Nanobody mutations against a Polynucleobacter major membrane immunogen

The target is the major membrane immunogen of Polynucleobacter, a membrane-anchored lipoprotein.

Target sequence: MNKYTILIMLFSTCLIAACSKSDNTKLSAEKSLELSKKCSDQSIIAFKQLGFKVGTTDFYENHYNNKLNKCFILIQSPIATASANKQLIDAFELKSYAYWEVRFDNKKLENAFQVCEITIPNEPKKLCKSADDFDKFVSAYMNE

Starting nanobody, numbered sequentially like the target: EVQLVESGGGLVQAGGSLRLSCVASGINISNNWLAWYRQPPGNERDWVATIHKSASIYADSVKGRFTVSRDNAKNTLYLQMNSLEPEDTATYYCWDYRNMIWGQGTLVTVSS

Modelled complex:
Amino acid sequence: MNKYTILIMLFSTCLIAACSKSDNTKLSAEKSLELSKKCSDQSIIAFKQLGFKVGTTDFYENHYNNKLNKCFILIQSPIATASANKQLIDAFELKSYAYWEVRFDNKKLENAFQVCEITIPNEPKKLCKSADDFDKFVSAYMNE
Amino acid sequence: EVQLVESGGGLVQAGGSLRLSCVASGINISNNWLAWYRQPPGNERDWVATIHKSASIYADSVKGRFTVSRDNAKNTLYLQMNSLEPEDTATYYCWDYRNMIWGQGTLVTVSS
Repeated sequence: MNKYTILIMLFSTCLIAACSKSDNTKLSAEKSLELSKKCSDQSIIAFKQLGFKVGTTDFYENHYNNKLNKCFILIQSPIATASANKQLIDAFELKSYAYWEVRFDNKKLENAFQVCEITIPNEPKKLCKSADDFDKFVSAYMNE
Repeated sequence: EVQLVESGGGLVQAGGSLRLSCVASGINISNNWLAWYRQPPGNERDWVATIHKSASIYADSVKGRFTVSRDNAKNTLYLQMNSLEPEDTATYYCWDYRNMIWGQGTLVTVSS
């Protein structure tokens, strides 16, 4: 075998690897877009199934998390006229991953306290410390 | 240091108007759940209105007469109070749900 035959084999291997990488990237992007669309469609359904109303003080964001292969909905709403909450929920299974709320002991503002819980399915419940801790936890699900 | 400071209270005749302000410092309130509460003399503190982003909700007793709003550039929450009644006499407080704080309050007195 001469040096040109070896060079051709090396170029062919490199081209195949580069082509395979480009094709995988395109297929991954197309699949990610389709999964994001399915997540968006399901999030509207989940929002309504959970009893929330579009066009009120109830808001949501959705995100398809490619690492976990799950659709998440982050809901922000008042519970009654005196409180507010945030909930991170699997939009298909309707399972809560995290919950934050301001509550009032005996309906007095001076007795206000927060509830901040991480409730990942099949894991022990954990307490978070603040709205900032809640937002940091949620960011890992809503931005990856 | 995080603070909320209410102002704009005073004495007003029934049917009159007042605009309350709540200036926040040490925090940015533009994306927070914010509310107005009031405490009538000798009574418990009552919810008045809540604002989040551009949406607002009101207690039935003030709906149509009061308007909550915010100016994000001034980091300030407002309560416009129209058609005031003697029953609106109270100390008014702003509340930030995220930081769980309220101010010192501003007294509104509505005379007959």

All structures here are computed, so every effect on binding is a prediction, not a measurement.

The first design, H52I+K53S, is predicted to leave binding about the same. In CDR2, H52 only grazes target F59 and Q76, whereas I52 rests against target F59 and P78. S53 gives up the lysine's faint contact with target Q76. The pose shifts, trading contacts elsewhere, and the starting sequence remains the working design.

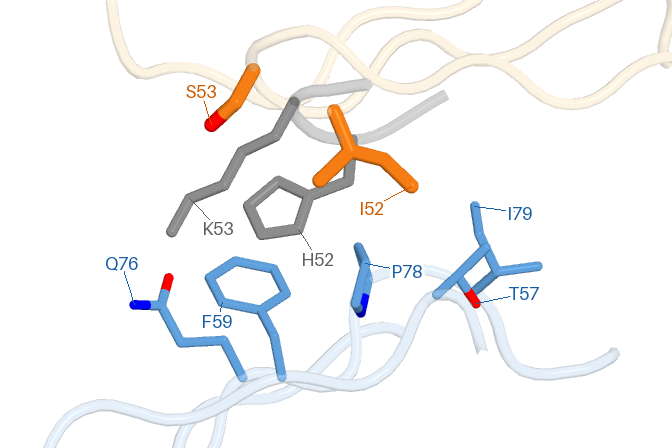
H52I+K53S near target F59, Q76 and P78, with old side chains in gray, new ones in orange and target residues in blue. In every panel, a dashed line is a polar contact in that particular model; a bond that most other predictions lack is treated as absent in the text.

Y97R, in CDR3, is predicted to diminish binding sharply. The tyrosine lies against target A82, S83 and A84, and the arginine variant yields no reliable pose. These small, uncharged strand residues probably suit a flat ring better than a flexible, charged chain. The mutation is dropped.

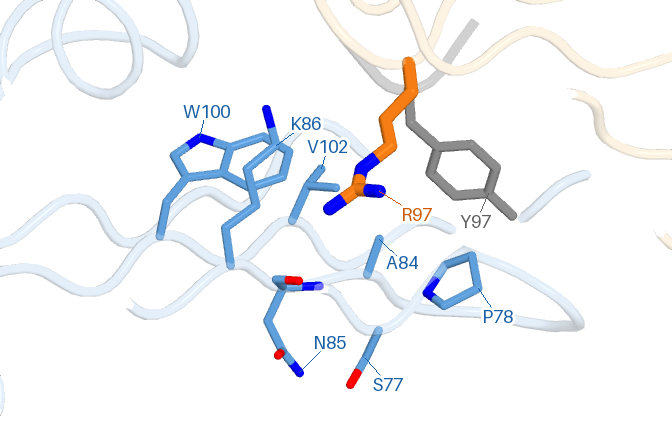
Y97R near target P78, A84, K86 and W100.

I57V+R98Y+M100L gives a predicted gain and becomes the working design. In CDR2, V57 keeps the isoleucine's contacts with target T57 and P78. In CDR3, R98 forms salt bridges with target D132 and D135 but sits close to the positive K86. Y98 instead hydrogen-bonds to target K86 and D135, meets W100 and A131, and bonds through its backbone to Q114. Binder L100 keeps the methionine's contacts with target V102, F113 and Q114 and adds A112. Less repulsion and fuller packing may both contribute, but the pose also shifts and no single mutation can be credited.

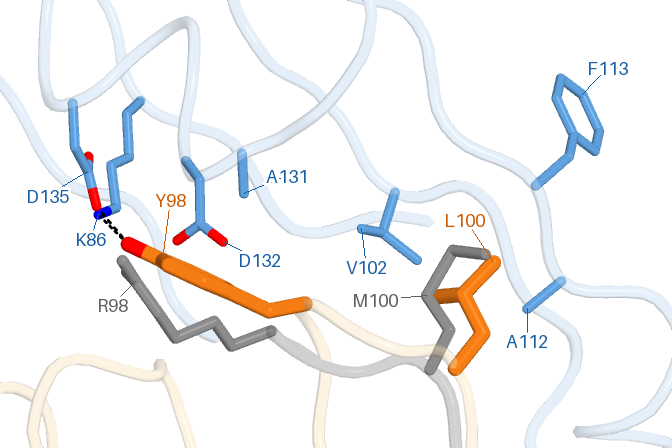
R98Y+M100L near target K86, V102, A112, F113, D132 and D135.

H52E is predicted to improve binding and is carried forward. In the shifted pose, H52 hydrogen-bonds to target Q76 and K86. E52 merely rests against Q76 and approaches the like-charged target E61, so its own contacts do not explain the gain. The benefit may be indirect, since binder Y97 acquires a hydrogen bond to the backbone of target P78.

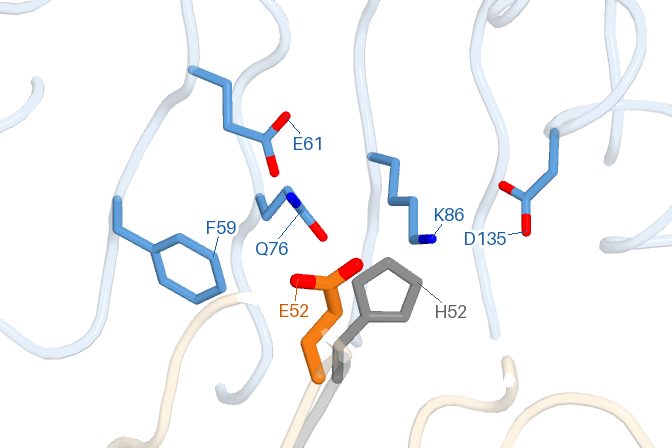
H52E near target E61, Q76 and K86.

A predicted loss follows from E52D+Y58L, which is set aside. The shorter D52 only brushes target F59 and Q76, and L58 loses the tyrosine's marginal contact with target T57. Binder A55 and V57 also lose contact with target F59 and P78, respectively. CDR2 appears to sit more loosely, though either mutation could be responsible.

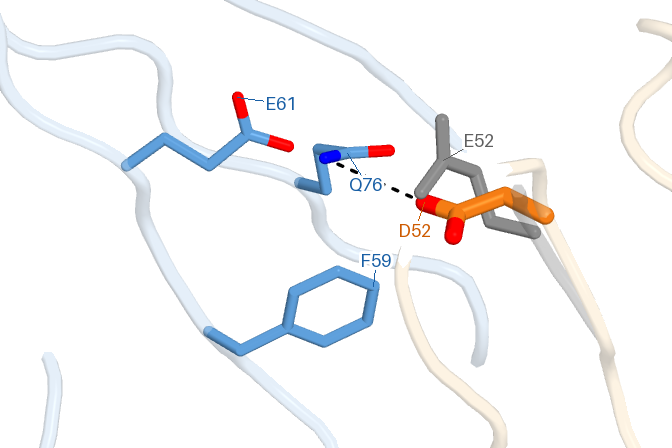
E52D near target F59, E61 and Q76.

Y97R+L100I is expected to hurt binding badly and is discarded. No dependable pose remains to replace the contacts of Y97 with target P78, A84 and F104, or those of L100 with target V102 and A112 to Q114. Y97R alone already gave a large predicted loss, so little can be concluded about the isoleucine.

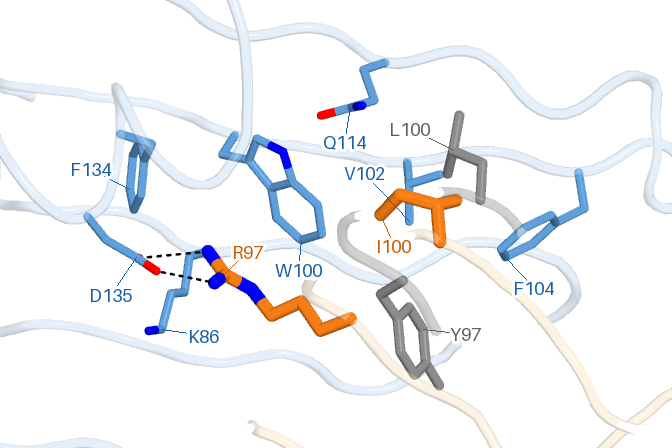
Y97R+L100I near target W100, V102, F104 and Q114.

With A55D+V57Q, binding is predicted to be greatly impaired, and the working design stands. A55 sits against target F59, which D55 hardly reaches. Q57 keeps contact with target T57 and hydrogen-bonds to its backbone, but gives up the valine's contacts with F59 and P78. Binder Y97 also loses its bond to target P78. A likely reading is that charged or long polar side chains cover this nonpolar patch poorly.

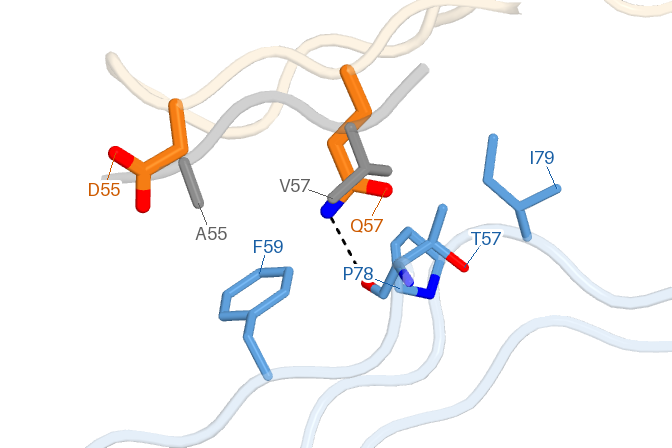
A55D+V57Q near target T57, F59 and P78.

W33L, in CDR1, brings a large predicted loss and is not kept. The tryptophan spans target S77, P78, A84, N85, K86 and W100, while the leucine reaches only W100. A new salt bridge between binder E52 and target K86 apparently cannot make up for the surface left uncovered.

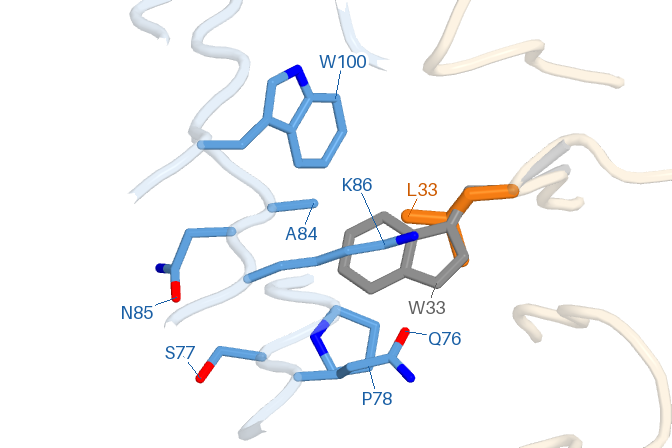
W33L near target S77, P78, A84, K86 and W100.

W33P is also predicted to diminish binding severely, and W33 stays. The model finds no reliable pose. Proline cannot span the surface that the indole ring covers and also restricts the backbone, either of which could matter in this sequence.

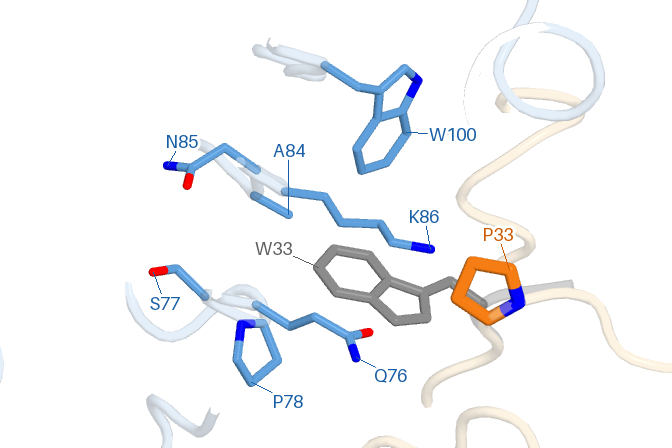
W33P near target S77, P78, A84, K86 and W100.

For A55G+Y98R, the predicted loss is large, and neither mutation is retained. Lacking the alanine's methyl group, G55 no longer meets target F59, and binder V57 loses that contact too. R98 restores the salt bridges with target D132 and D135, but it again lies near K86 and lacks the tyrosine's contact with target W100. The salt bridges evidently do not offset the combined cost, which cannot be divided between the mutations.

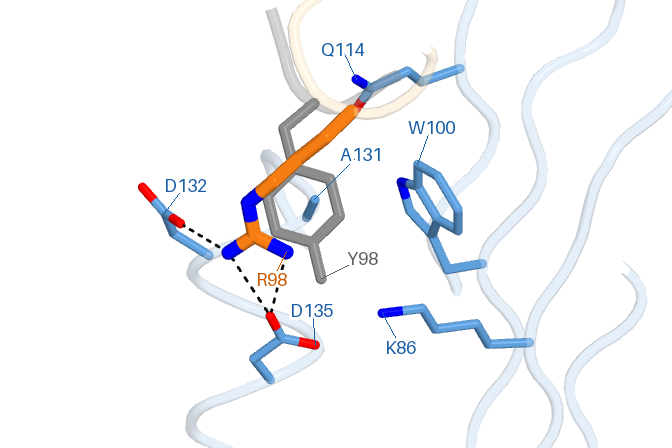
Y98R near target K86, W100, D132 and D135.

W33P+E52F is predicted to boost binding and becomes the working design. P33 retains only target P78 from the tryptophan's broad footprint. F52, however, lies against target T57, F59, Q76 and P78, and removes the negative charge beside E61. The pose shifts, with framework Y37 hydrogen-bonding to the backbone of target A80, W47 meeting A80 and R45 meeting L109. Because W33P alone was strongly unfavorable, the phenylalanine appears to make the proline tolerable, perhaps by taking over as the aromatic anchor near target P78. E52F is not tested alone, so whether the proline adds anything is unknown.

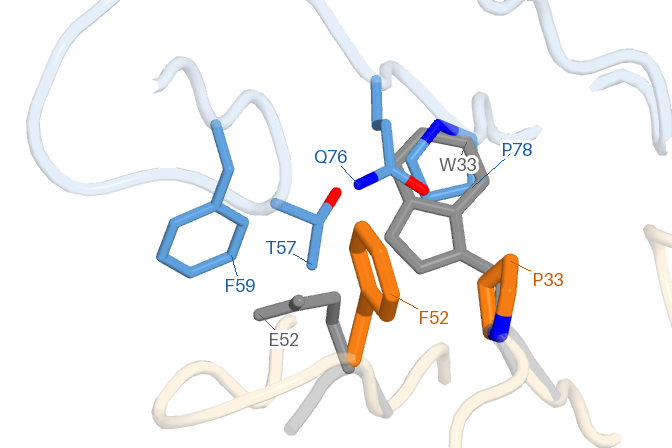
W33P+E52F near target T57, F59, Q76 and P78, with the old binder laid onto the new pose.

A55S has no appreciable predicted effect, so A55 is kept. The serine preserves the alanine's contacts with target T57 and F59 and adds a hydrogen bond to the backbone of target T56. That bond may only repay the cost of taking a hydroxyl out of water.

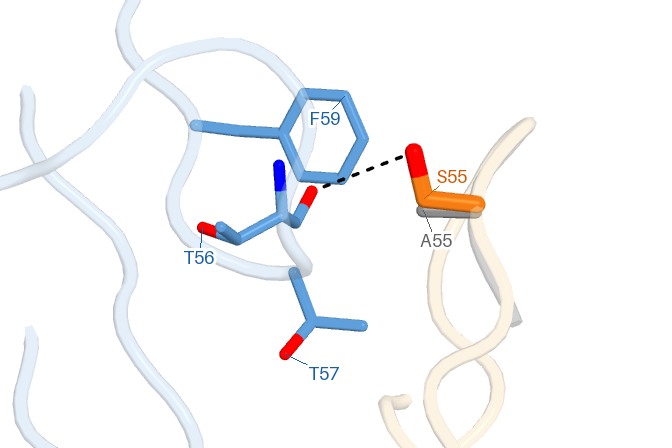
A55S near target T56, T57 and F59.

K53F+Y97F is predicted to impair binding severely and is not adopted. In the working design, K53 rests on target F59, while Y97 covers target P78 and A82 to A84 and hydrogen-bonds to the backbone of I79. The variant has no trustworthy pose. Removal of the tyrosine hydroxyl is a plausible cause, but so is the bulky ring at position 53.

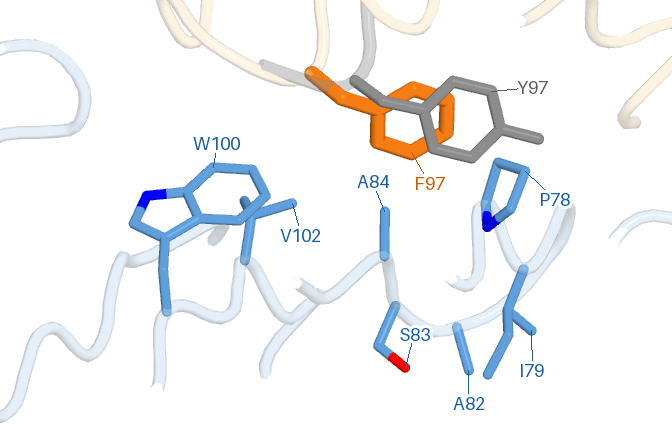
Y97F near target P78, I79, A82, S83 and A84.

F52W+L100V is expected to hurt binding, and the working design is unchanged. W52 meets the same target residues as F52, so the larger ring finds no new partner. The shorter V100 keeps target V102 and Q114 but no longer reaches W100, A112 or F113. This lost packing is the more visible explanation, although a poorer fit of the tryptophan cannot be excluded.

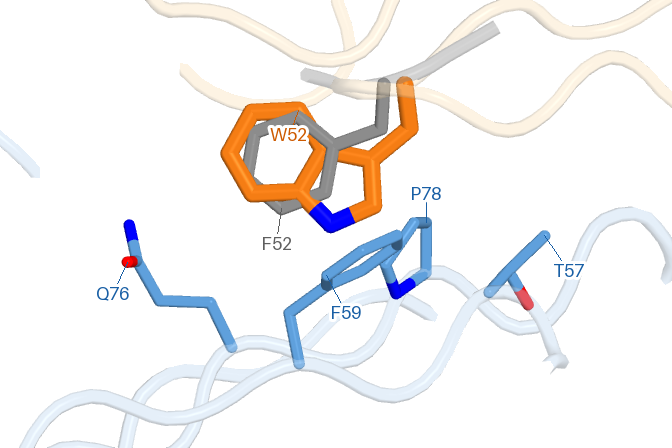
F52W near target T57, F59, Q76 and P78.

W95S, in CDR3, produces a large predicted loss and is dropped. W95 lies against target A82 and F104 and hydrogen-bonds to the A82 backbone, whereas serine makes no lasting contact. Binder Y37, A55 and L100 also lose contacts, suggesting that the indole steadies the interface well beyond its own site.

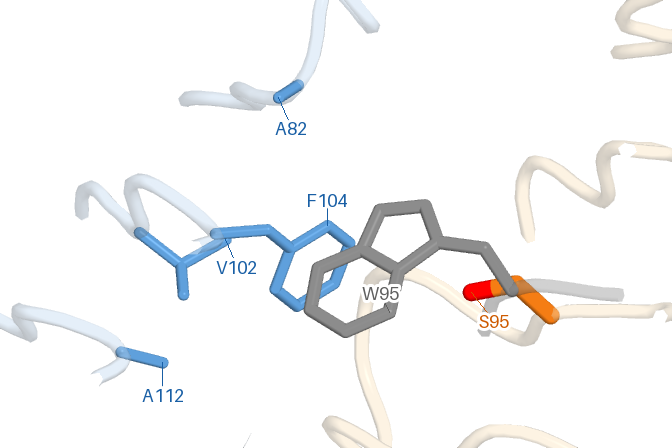
W95S near target A82, V102, F104 and A112.

The best design overall carries W33P+H52F+I57V+R98Y+M100L relative to the start. Its modeled interface is confident, and it is predicted to bind far better than the starting nanobody.

Final sequence: EVQLVESGGGLVQAGGSLRLSCVASGINISNNPLAWYRQPPGNERDWVATIFKSASVYADSVKGRFTVSRDNAKNTLYLQMNSLEPEDTATYYCWDYYNLIWGQGTLVTVSS

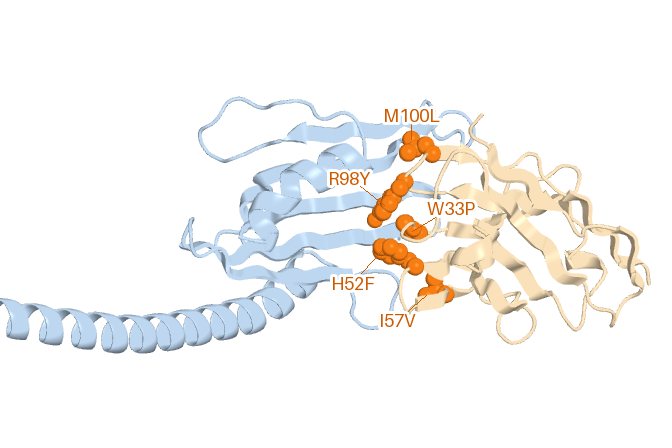
The final complex, with the target in pale blue, the binder in pale orange and side chains that differ from the start as orange spheres.

Against this target, the predictions favor aromatic and nonpolar side chains over the strands and loops, supported by hydrogen bonds to the target backbone. In CDR3, they favor tryptophan at 95 against target A82 and F104, and tyrosine at 97 along target P78 to A84. With less certainty, because these changes were never isolated, they favor tyrosine at 98 beside target K86 and W100, and leucine at 100 reaching target V102 and A112 to Q114. Framework Y37, R45, W47 and W102 complete the interface around target A80, A82 and L109.

The patch formed by target T57, F59, Q76 and P78 is best covered by phenylalanine at binder position 52, with alanine or serine at 55 and a compact nonpolar residue such as valine at 57. Position 33 appears to need tryptophan unless another residue, here F52, compensates. The predictions argue most clearly against arginine at 97, serine at 95, and leucine or proline at 33 without that support. They also disfavor the pairs A55D+V57Q, A55G+Y98R and K53F+Y97F and, less strongly, E52D+Y58L and F52W+L100V. In these models, a new salt bridge or hydrogen bond is a poor exchange for lost packing.